Client: The target is an anti-sigma factor antagonist from Bailinhaonella thermotolerans. Its site mixes greasy side chains with charges of both signs, so how does a binder cover the first without clashing with the second?

Consultant: That is the problem for this 80-residue minibinder. The target offers hydrophobic L59, V63, I88, L91 and L94, alongside basic R60, K87 and R90 and acidic D55. Every structure and outcome here is computed, and none is measured.

Client: These are the sequences.

Target: MDVSVVRRTADSAELRVCGEVDISTAGVLRMRLHREIDGGRRRLVVDFSGVRFCDASGLRVLVATRNRLLRIGGSLRLSGVSDNLRKILRLTGLEGVFPPTPIPVRP

Starting binder: MRRKRRIRFLRRKLRSNERYLEKNPKFKRVFEFFQSNNRDEAYRAAASLVAPILQEEEFDESSASLLELLIFFMELVEEE

Folding the sequences together gives this model.
């Protein structure tokens, strides 16, 4: 799993994640996201377009990071969410927490 | 994964998570509804457990394993 910073400002960052997020990699993802917060970022966007797999360990990192950001007036957004991850977000009640960026869908 | 294999996997995971089942009476209810073919009640019970587990302050490997089990169970119910 690779995490790279796509864009950073004084109070925001966009990170891109590639590969698999599971019990063995979730700790690295948590560290990378929380390091941006420690550095002063309040608004994070995490691009999941390169993520092939994300389990409950990954979901927990996203939830915990968002909760931390909310406590300091910030936000966490996801982009590039696959159909499979979108289903998992729906099943887990997180779709409203991490809404996909709407692109017009065919009815 | 074929439905029969997924059900067998689910039952194996339930046995290996027995300690969490004893700690969480609502999860015992999910299992009971599933065994009695009350799929809608089992789904609702499973769904009600997901958010509390994700919000636990002491989220560990057991929490992750149980959450995977609940997600897998809800996927199975929806495919029916």
């Amino acid at each position: 799993m690779d995490v790279s910073v796509v864009r950073r400002t004084a109070d925001s960052a966009e990170l891109r994640v590639c590969g698999e997020v599971d019990i063995s990699t979730a700790g690295v993802l948590r560290m990378r996201l929380h390091r941006e917060i420690d550095g002063g970022r309040r608004r994070l966007v995490v691009d999941f377009s390169g993520v092939r797999f994300c389990d409950a360990s990954g979901l927990r990192v996203l939830v915990a990071t968002r909760n931390r950001l909310l406590r300091i007036g910030g936000s966490l957004r996801l982009s590039g969410v696959s159909d499979n991850l979108r289903k998992i977000l729906r099943l887990t009640g997180l779709e409203g927490v991490f809404p996909p960026t709407p692109i017009p869908v065919r009815p | 994964m074929r439905r029969k294999r997924r059900i067998r996997f689910l039952r194996r995971k339930l046995r290996s998570n027995e300690r969490y089942l004893e700690k969480n009476p609502k999860f015992k209810r999910v299992f009971e509804f599933f065994q009695s073919n009350n799929r809608d009640e089992a789904y609702r019970a499973a769904a009600s457990l997901v958010a509390p587990i994700l919000q636990e302050e002491e989220f560990d490997e057991s929490s992750a394993s149980l959450l995977e089990l609940l997600i897998f169970f809800m996927e199975l119910v929806e495919e029916e």

Where does the binder sit?

Consultant: Its fourth and fifth helices and the loop between them meet the target. Each round is compared with the parent, the best design up to that point.

Client: Does E56D+F59L+M74Q compromise binding relative to the starting design?

Consultant: Yes, severely, by prediction. In the parent, loop residues E56 and F59 hold target R60 through a backbone hydrogen bond and packing, while M74 rests on target L91. The variant has no reliable pose. Losing a ring and putting a polar group beside leucine could both hurt.

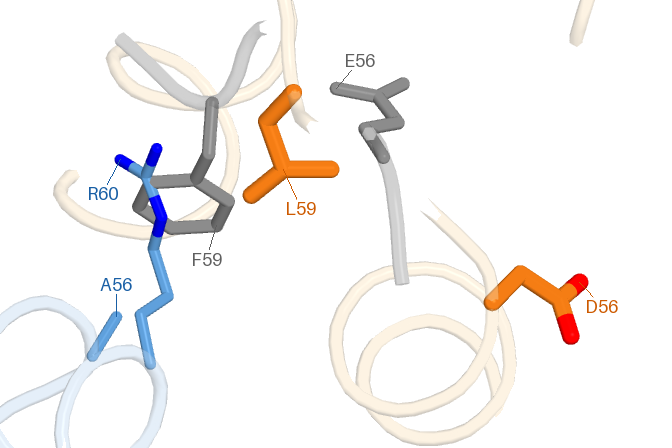
Binder F59L and E56D near target A56 and R60, with old side chains gray, new ones orange and target residues blue. Dashes in these pictures mark polar contacts in a single prediction; a bond that most other predictions lack is treated as absent in the text.

Client: Does E56K+E61R+E75W cost us anything in binding?

Consultant: Yes, the predicted loss is large, again with no trustworthy pose. Binder E61 lies against target I23, and E75 forms a salt bridge with target K87. Removing three acids and adding two bases plausibly suits this arginine- and lysine-bearing site poorly.

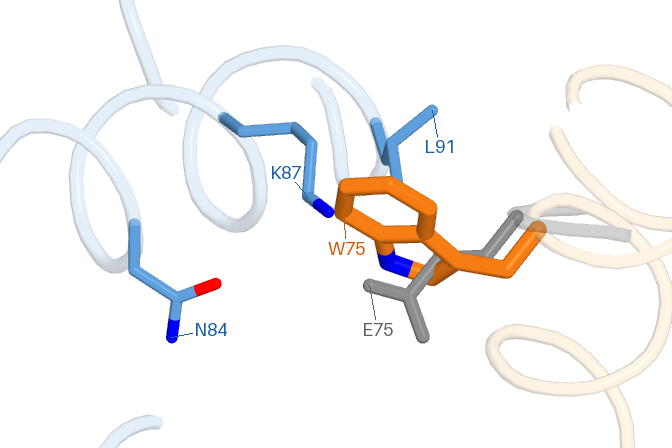
E75W laid onto the parent's pose, beside target N84, K87 and L91.

Client: Can you tell me whether L67V+E68N improves or worsens binding?

Consultant: It improves predicted binding and becomes the parent. On the fifth helix, E68 puts a negative charge close to target D55. Neutral asparagine hydrogen-bonds to that aspartate instead and keeps the bond to target A56's backbone. Valine touches A56 as leucine does. Relief of repulsion is the likely explanation, though the mutations come together.

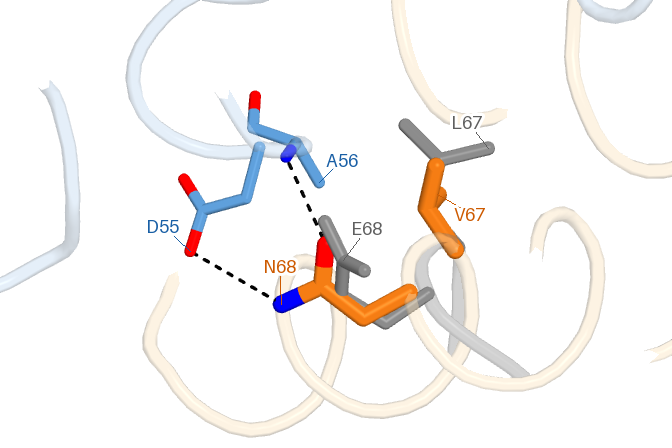
E68N and L67V beside target D55 and A56.

Client: Would you be able to tell me whether E56V+E75W damages the interface?

Consultant: Yes, binding is predicted to suffer badly, and no pose is dependable. Tryptophan cannot replace E75's salt bridge to target K87, and valine may reshape the loop at target R60. Both E75W variants also change position 56, so the blame stays shared.

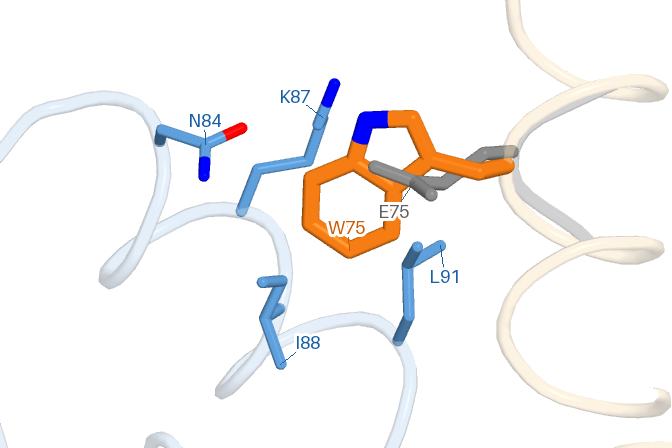
E75W laid onto the parent's pose, near target K87, I88 and L91.

Client: Does V67L+L70M compromise binding relative to the parent?

Consultant: Yes, the prediction is worse. Restored leucine still touches target A56, and position 70 has no steady contact either way. Binder Q55 loses its hydrogen bond to target N67, while E57 gains a backbone bond to target R60. The binder may shift, but these contacts don't settle the cause.

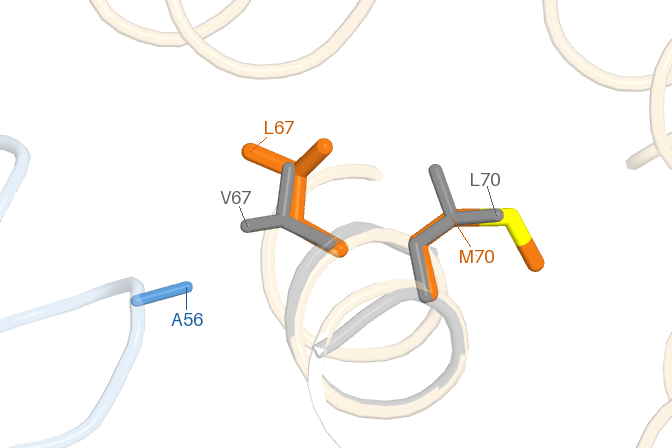
V67L and L70M, with target A56.

Client: Is there a binding cost to Y43F+E57D+M74L?

Consultant: No, predicted binding holds about level, and the parent stays. Positions 43 and 74 still lie against target L91, and 57 only grazes target R60. Binder I71 gains contact with target I88, but E75 loses its salt bridge to target K87, so gain and loss may cancel.

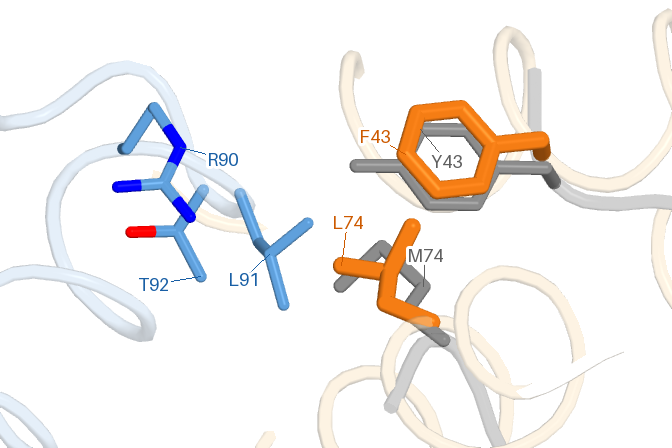
M74L and Y43F near target R90, L91 and T92.

Client: Does I71V+E78P improve or worsen binding?

Consultant: It greatly worsens the prediction, leaving no credible pose. In the parent, I71 sits against target T92, and E78 pairs with target R90. Valine has less reach, while proline removes the charge and probably disturbs the end of the fifth helix.

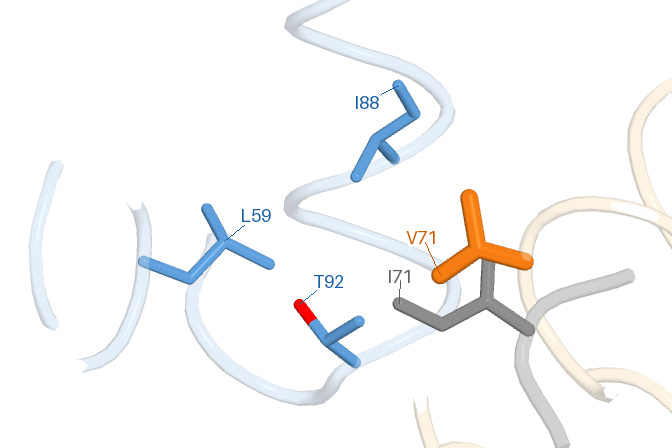
I71V near target L59, I88 and T92.

Client: Would A51L+F59Y damage the interface?

Consultant: Yes, modelled binding suffers. Leucine reaches target L94, where alanine only brushes target T92. Tyrosine stays on target R60 and adds a hydrogen bond to target A56's backbone. Binder Q55 loses its bond to target N67, but the contacts don't clearly explain the decline.

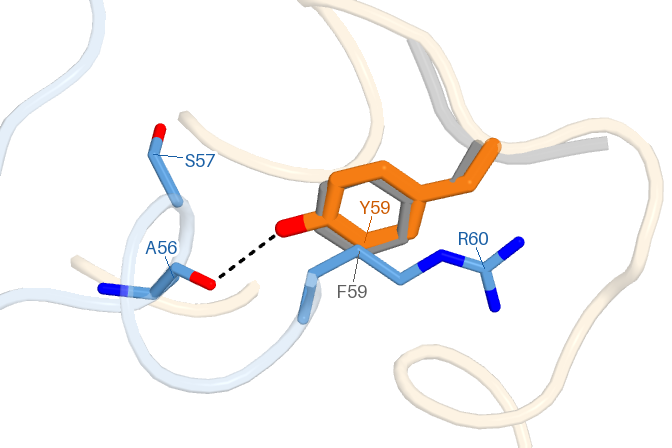
F59Y beside target A56, S57 and R60.

Client: Is binding compromised by E57I+E61Q+E75V?

Consultant: Yes, it is predicted to weaken. Position 57 still only skims target R60, but Q61 lets go of target I23. V75 cannot pair with target K87 and scarcely reaches L91, and binder Q55's hydrogen bond goes too. The glutamates at 61 and 75 may supply useful reach as well as charge.

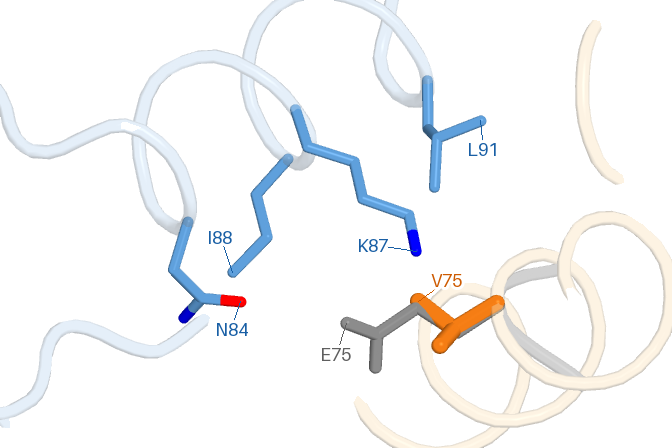
E75V near target K87, I88 and L91.

Client: Does L54M+I71M+E78S cost us binding?

Consultant: Yes, a great deal in the predictions. M54 keeps leucine's contacts with target L59 and R60, while M71 moves from target T92 to I88. Serine at 78 gives up both the salt bridge to target R90 and the packing against L91, which is the most visible loss.

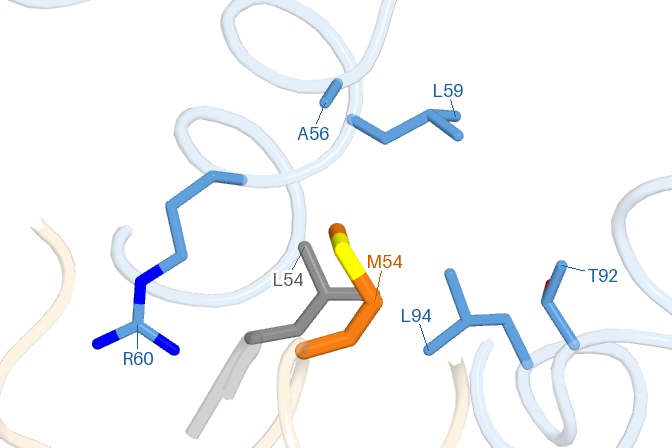
L54M among target L59, R60, T92 and L94.

Client: Can you tell me whether Q55E+F59I+E78K helps or hurts?

Consultant: It hurts predicted binding greatly, and the pose becomes uncertain. The mutations alter the binder's partner for target N67, remove the ring on target R60 and put a positive charge where E78 pairs with target R90. Repulsion there is a reasonable suspect.

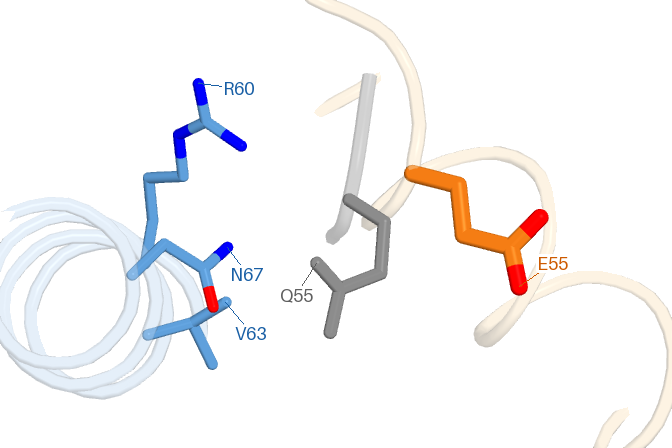
Q55E laid onto the parent's pose, beside target R60, V63 and N67.

Client: Does Q55P+M74L damage the interface?

Consultant: Yes, binding is expected to suffer heavily, with no convincing pose. Proline cannot make glutamine's hydrogen bond to target N67 and may distort the end of the fourth helix. M74L, beside target L91, appears in an earlier neutral round, so proline is the likelier cause.

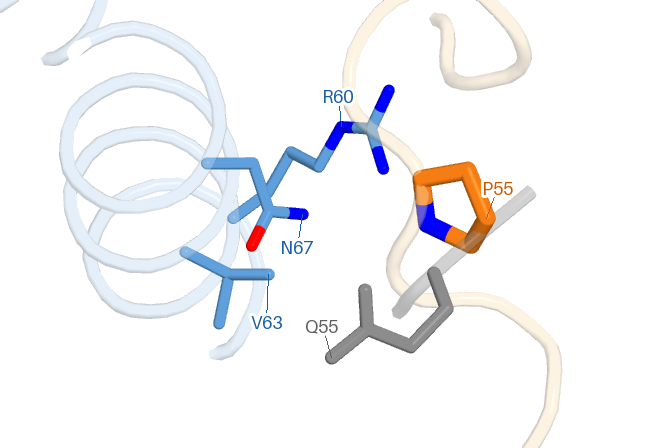
Q55P laid onto the parent's pose, near target R60, V63 and N67.

Client: Does Y43F+A47Q+A51L compromise binding?

Consultant: No, it is a predicted improvement and the new parent. All three sit on the fourth helix. Alanine at 47 makes no steady contact, whereas glutamine hydrogen-bonds to the backbone of target R90 and L91 and lies against L91 and G93. L51 covers target V63 and L94, and F43 stays on L91. Binder Q55's bond to target N67 disappears, so it seems dispensable. Y43F and A51L each appear earlier without a gain, which points toward Q47 or the combination.

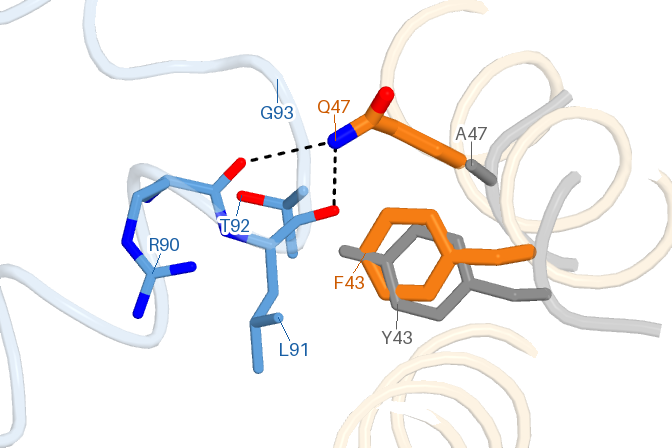
A47Q and Y43F beside target R90, L91, T92 and G93.

Client: Do we lose any binding with Q55W+F59D+N68W?

Consultant: Yes, the computed loss is large, and no pose is reliable. Binder Q55 is now only a marginal contact, but aspartate removes the ring on target R60. Tryptophan at 68 may crowd the spot where asparagine meets target D55 and A56.

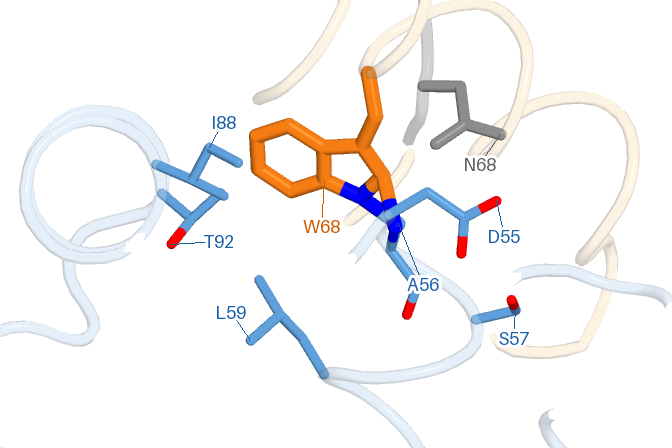
N68W near target D55, A56, S57 and L59.

Client: Is binding better or worse with L51D+Q55A+F59M?

Consultant: Far worse, as predicted. M59 touches target A56 and R60, and A55 remains peripheral. D51 abandons target V63 and L94, and binder Q47 loses its bond to target R90's backbone and its packing on L91. A charge facing that hydrophobic patch probably loosens the fourth helix's hold.

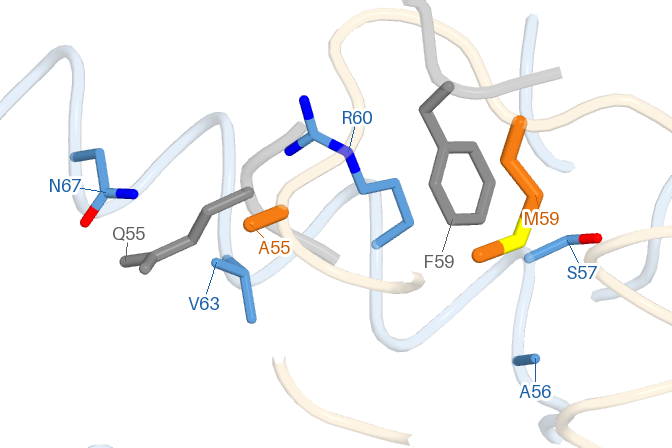
F59M and Q55A near target A56, R60, V63 and N67.

Client: Would E56S+F59M+M74L harm the interface?

Consultant: Yes, predicted binding falls, although the contacts don't show why. S56 keeps the backbone bond to target R60, and M59 adds another while touching target A56 and R60. L74 stays on target L91 and T92. Losing the loop's acid or its ring may matter.

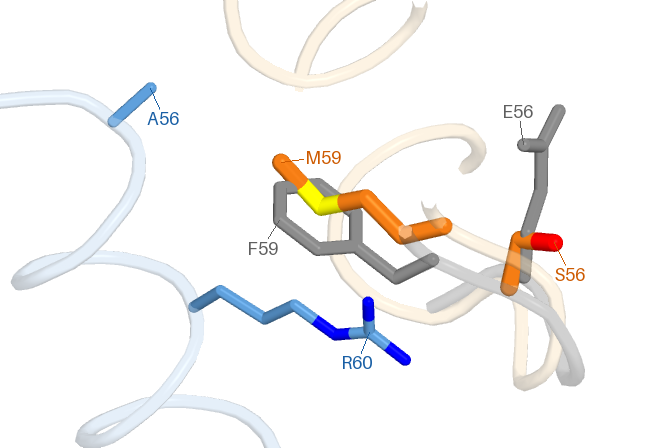
F59M and E56S beside target A56 and R60.

Client: Does L54V+F59G compromise binding?

Consultant: Yes, the modelled drop is large. Valine touches target L59 and L94 but loses leucine's packing and backbone bond at target R60. Glycine hardly meets that arginine, and binder E56's bond to it also goes. A new salt bridge from binder E57 to target R71 apparently cannot make up for releasing R60.

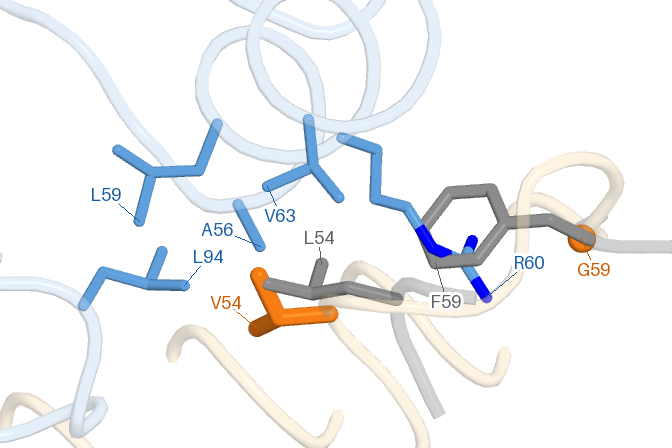
L54V and F59G near target L59, R60, V63 and L94.

Client: Does V30A+E58S+M74L cost us anything?

Consultant: No, it gains predicted binding and becomes the parent. Positions 30, in the third helix, and 58, in the loop, have no steady target contact before or after. L74 covers target L91 and T92 as methionine does. Binder Q47, I71 and E78 gain packing on target T92, I88 and L91 respectively, while N68 loses its packing on target D55. The binder may seat more snugly, but M74L also appears in neutral and losing rounds, so it cannot take the credit alone.

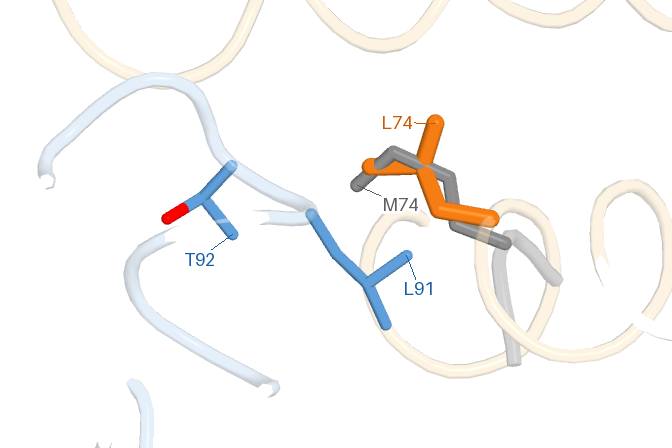
M74L against target L91 and T92.

Client: Can you tell me whether Q47S+V50I+E78Y improves or worsens binding?

Consultant: It worsens the prediction. Serine seems too short for glutamine's bonds to the backbone of target R90 and L91. I50 stays on target T92, and Y78 touches L91 but cannot form the salt bridge to R90. Binder E75's bridge to target K87 and L74's contact with T92 also vanish.

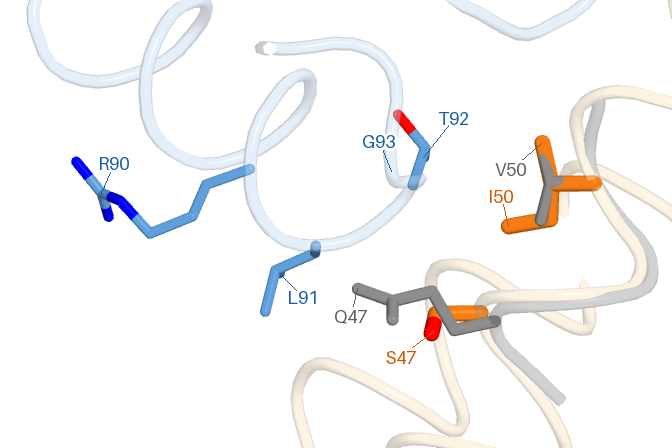
Q47S and V50I near target R90, L91, T92 and G93.

Client: Which design comes out best overall?

Consultant: The one carrying V30A+Y43F+A47Q+A51L+E58S+L67V+E68N+M74L. Its predicted binding is far better than the starting design's, and its modelled interface is confident.

Final binder: MRRKRRIRFLRRKLRSNERYLEKNPKFKRAFEFFQSNNRDEAFRAAQSLVLPILQEESFDESSASLVNLLIFFLELVEEE

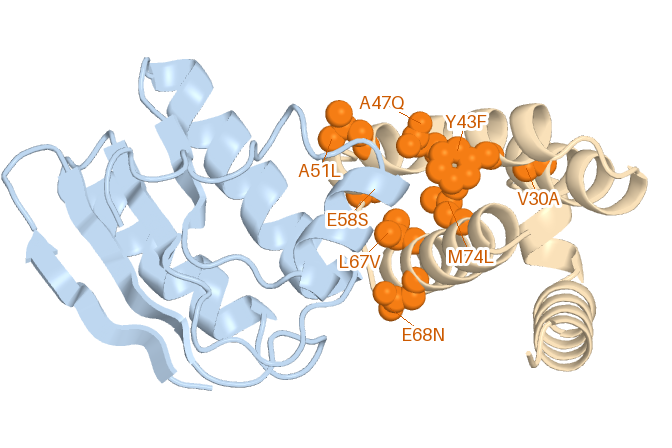
The whole final complex, with the target pale blue, the binder pale orange and side chains that differ from the start as orange spheres.

Client: So what does this target want from a binder?

Consultant: The predictions favor hydrophobic cover with well-placed polar partners, though no mutation is tested alone. Binder F43, V50, I71 and L74 cover target I88, L91 and T92, while leucines at 51 and 54 cover target L59, V63 and L94. Binder L54, E56 and aromatic F59 hold target R60, and E61 and V67 rest on target I23 and A56.

Among polar groups, they favor glutamine at binder 47 to reach the backbone of target R90 and L91, a compact neutral amide at 68 near target D55, and glutamates at 75 and 78 for target K87 and R90. They argue against a charge at binder 51, added positive charge facing the basic residues, prolines in the contact helices, tryptophan at 68 or 75, and trimming the side chains that hold target R60.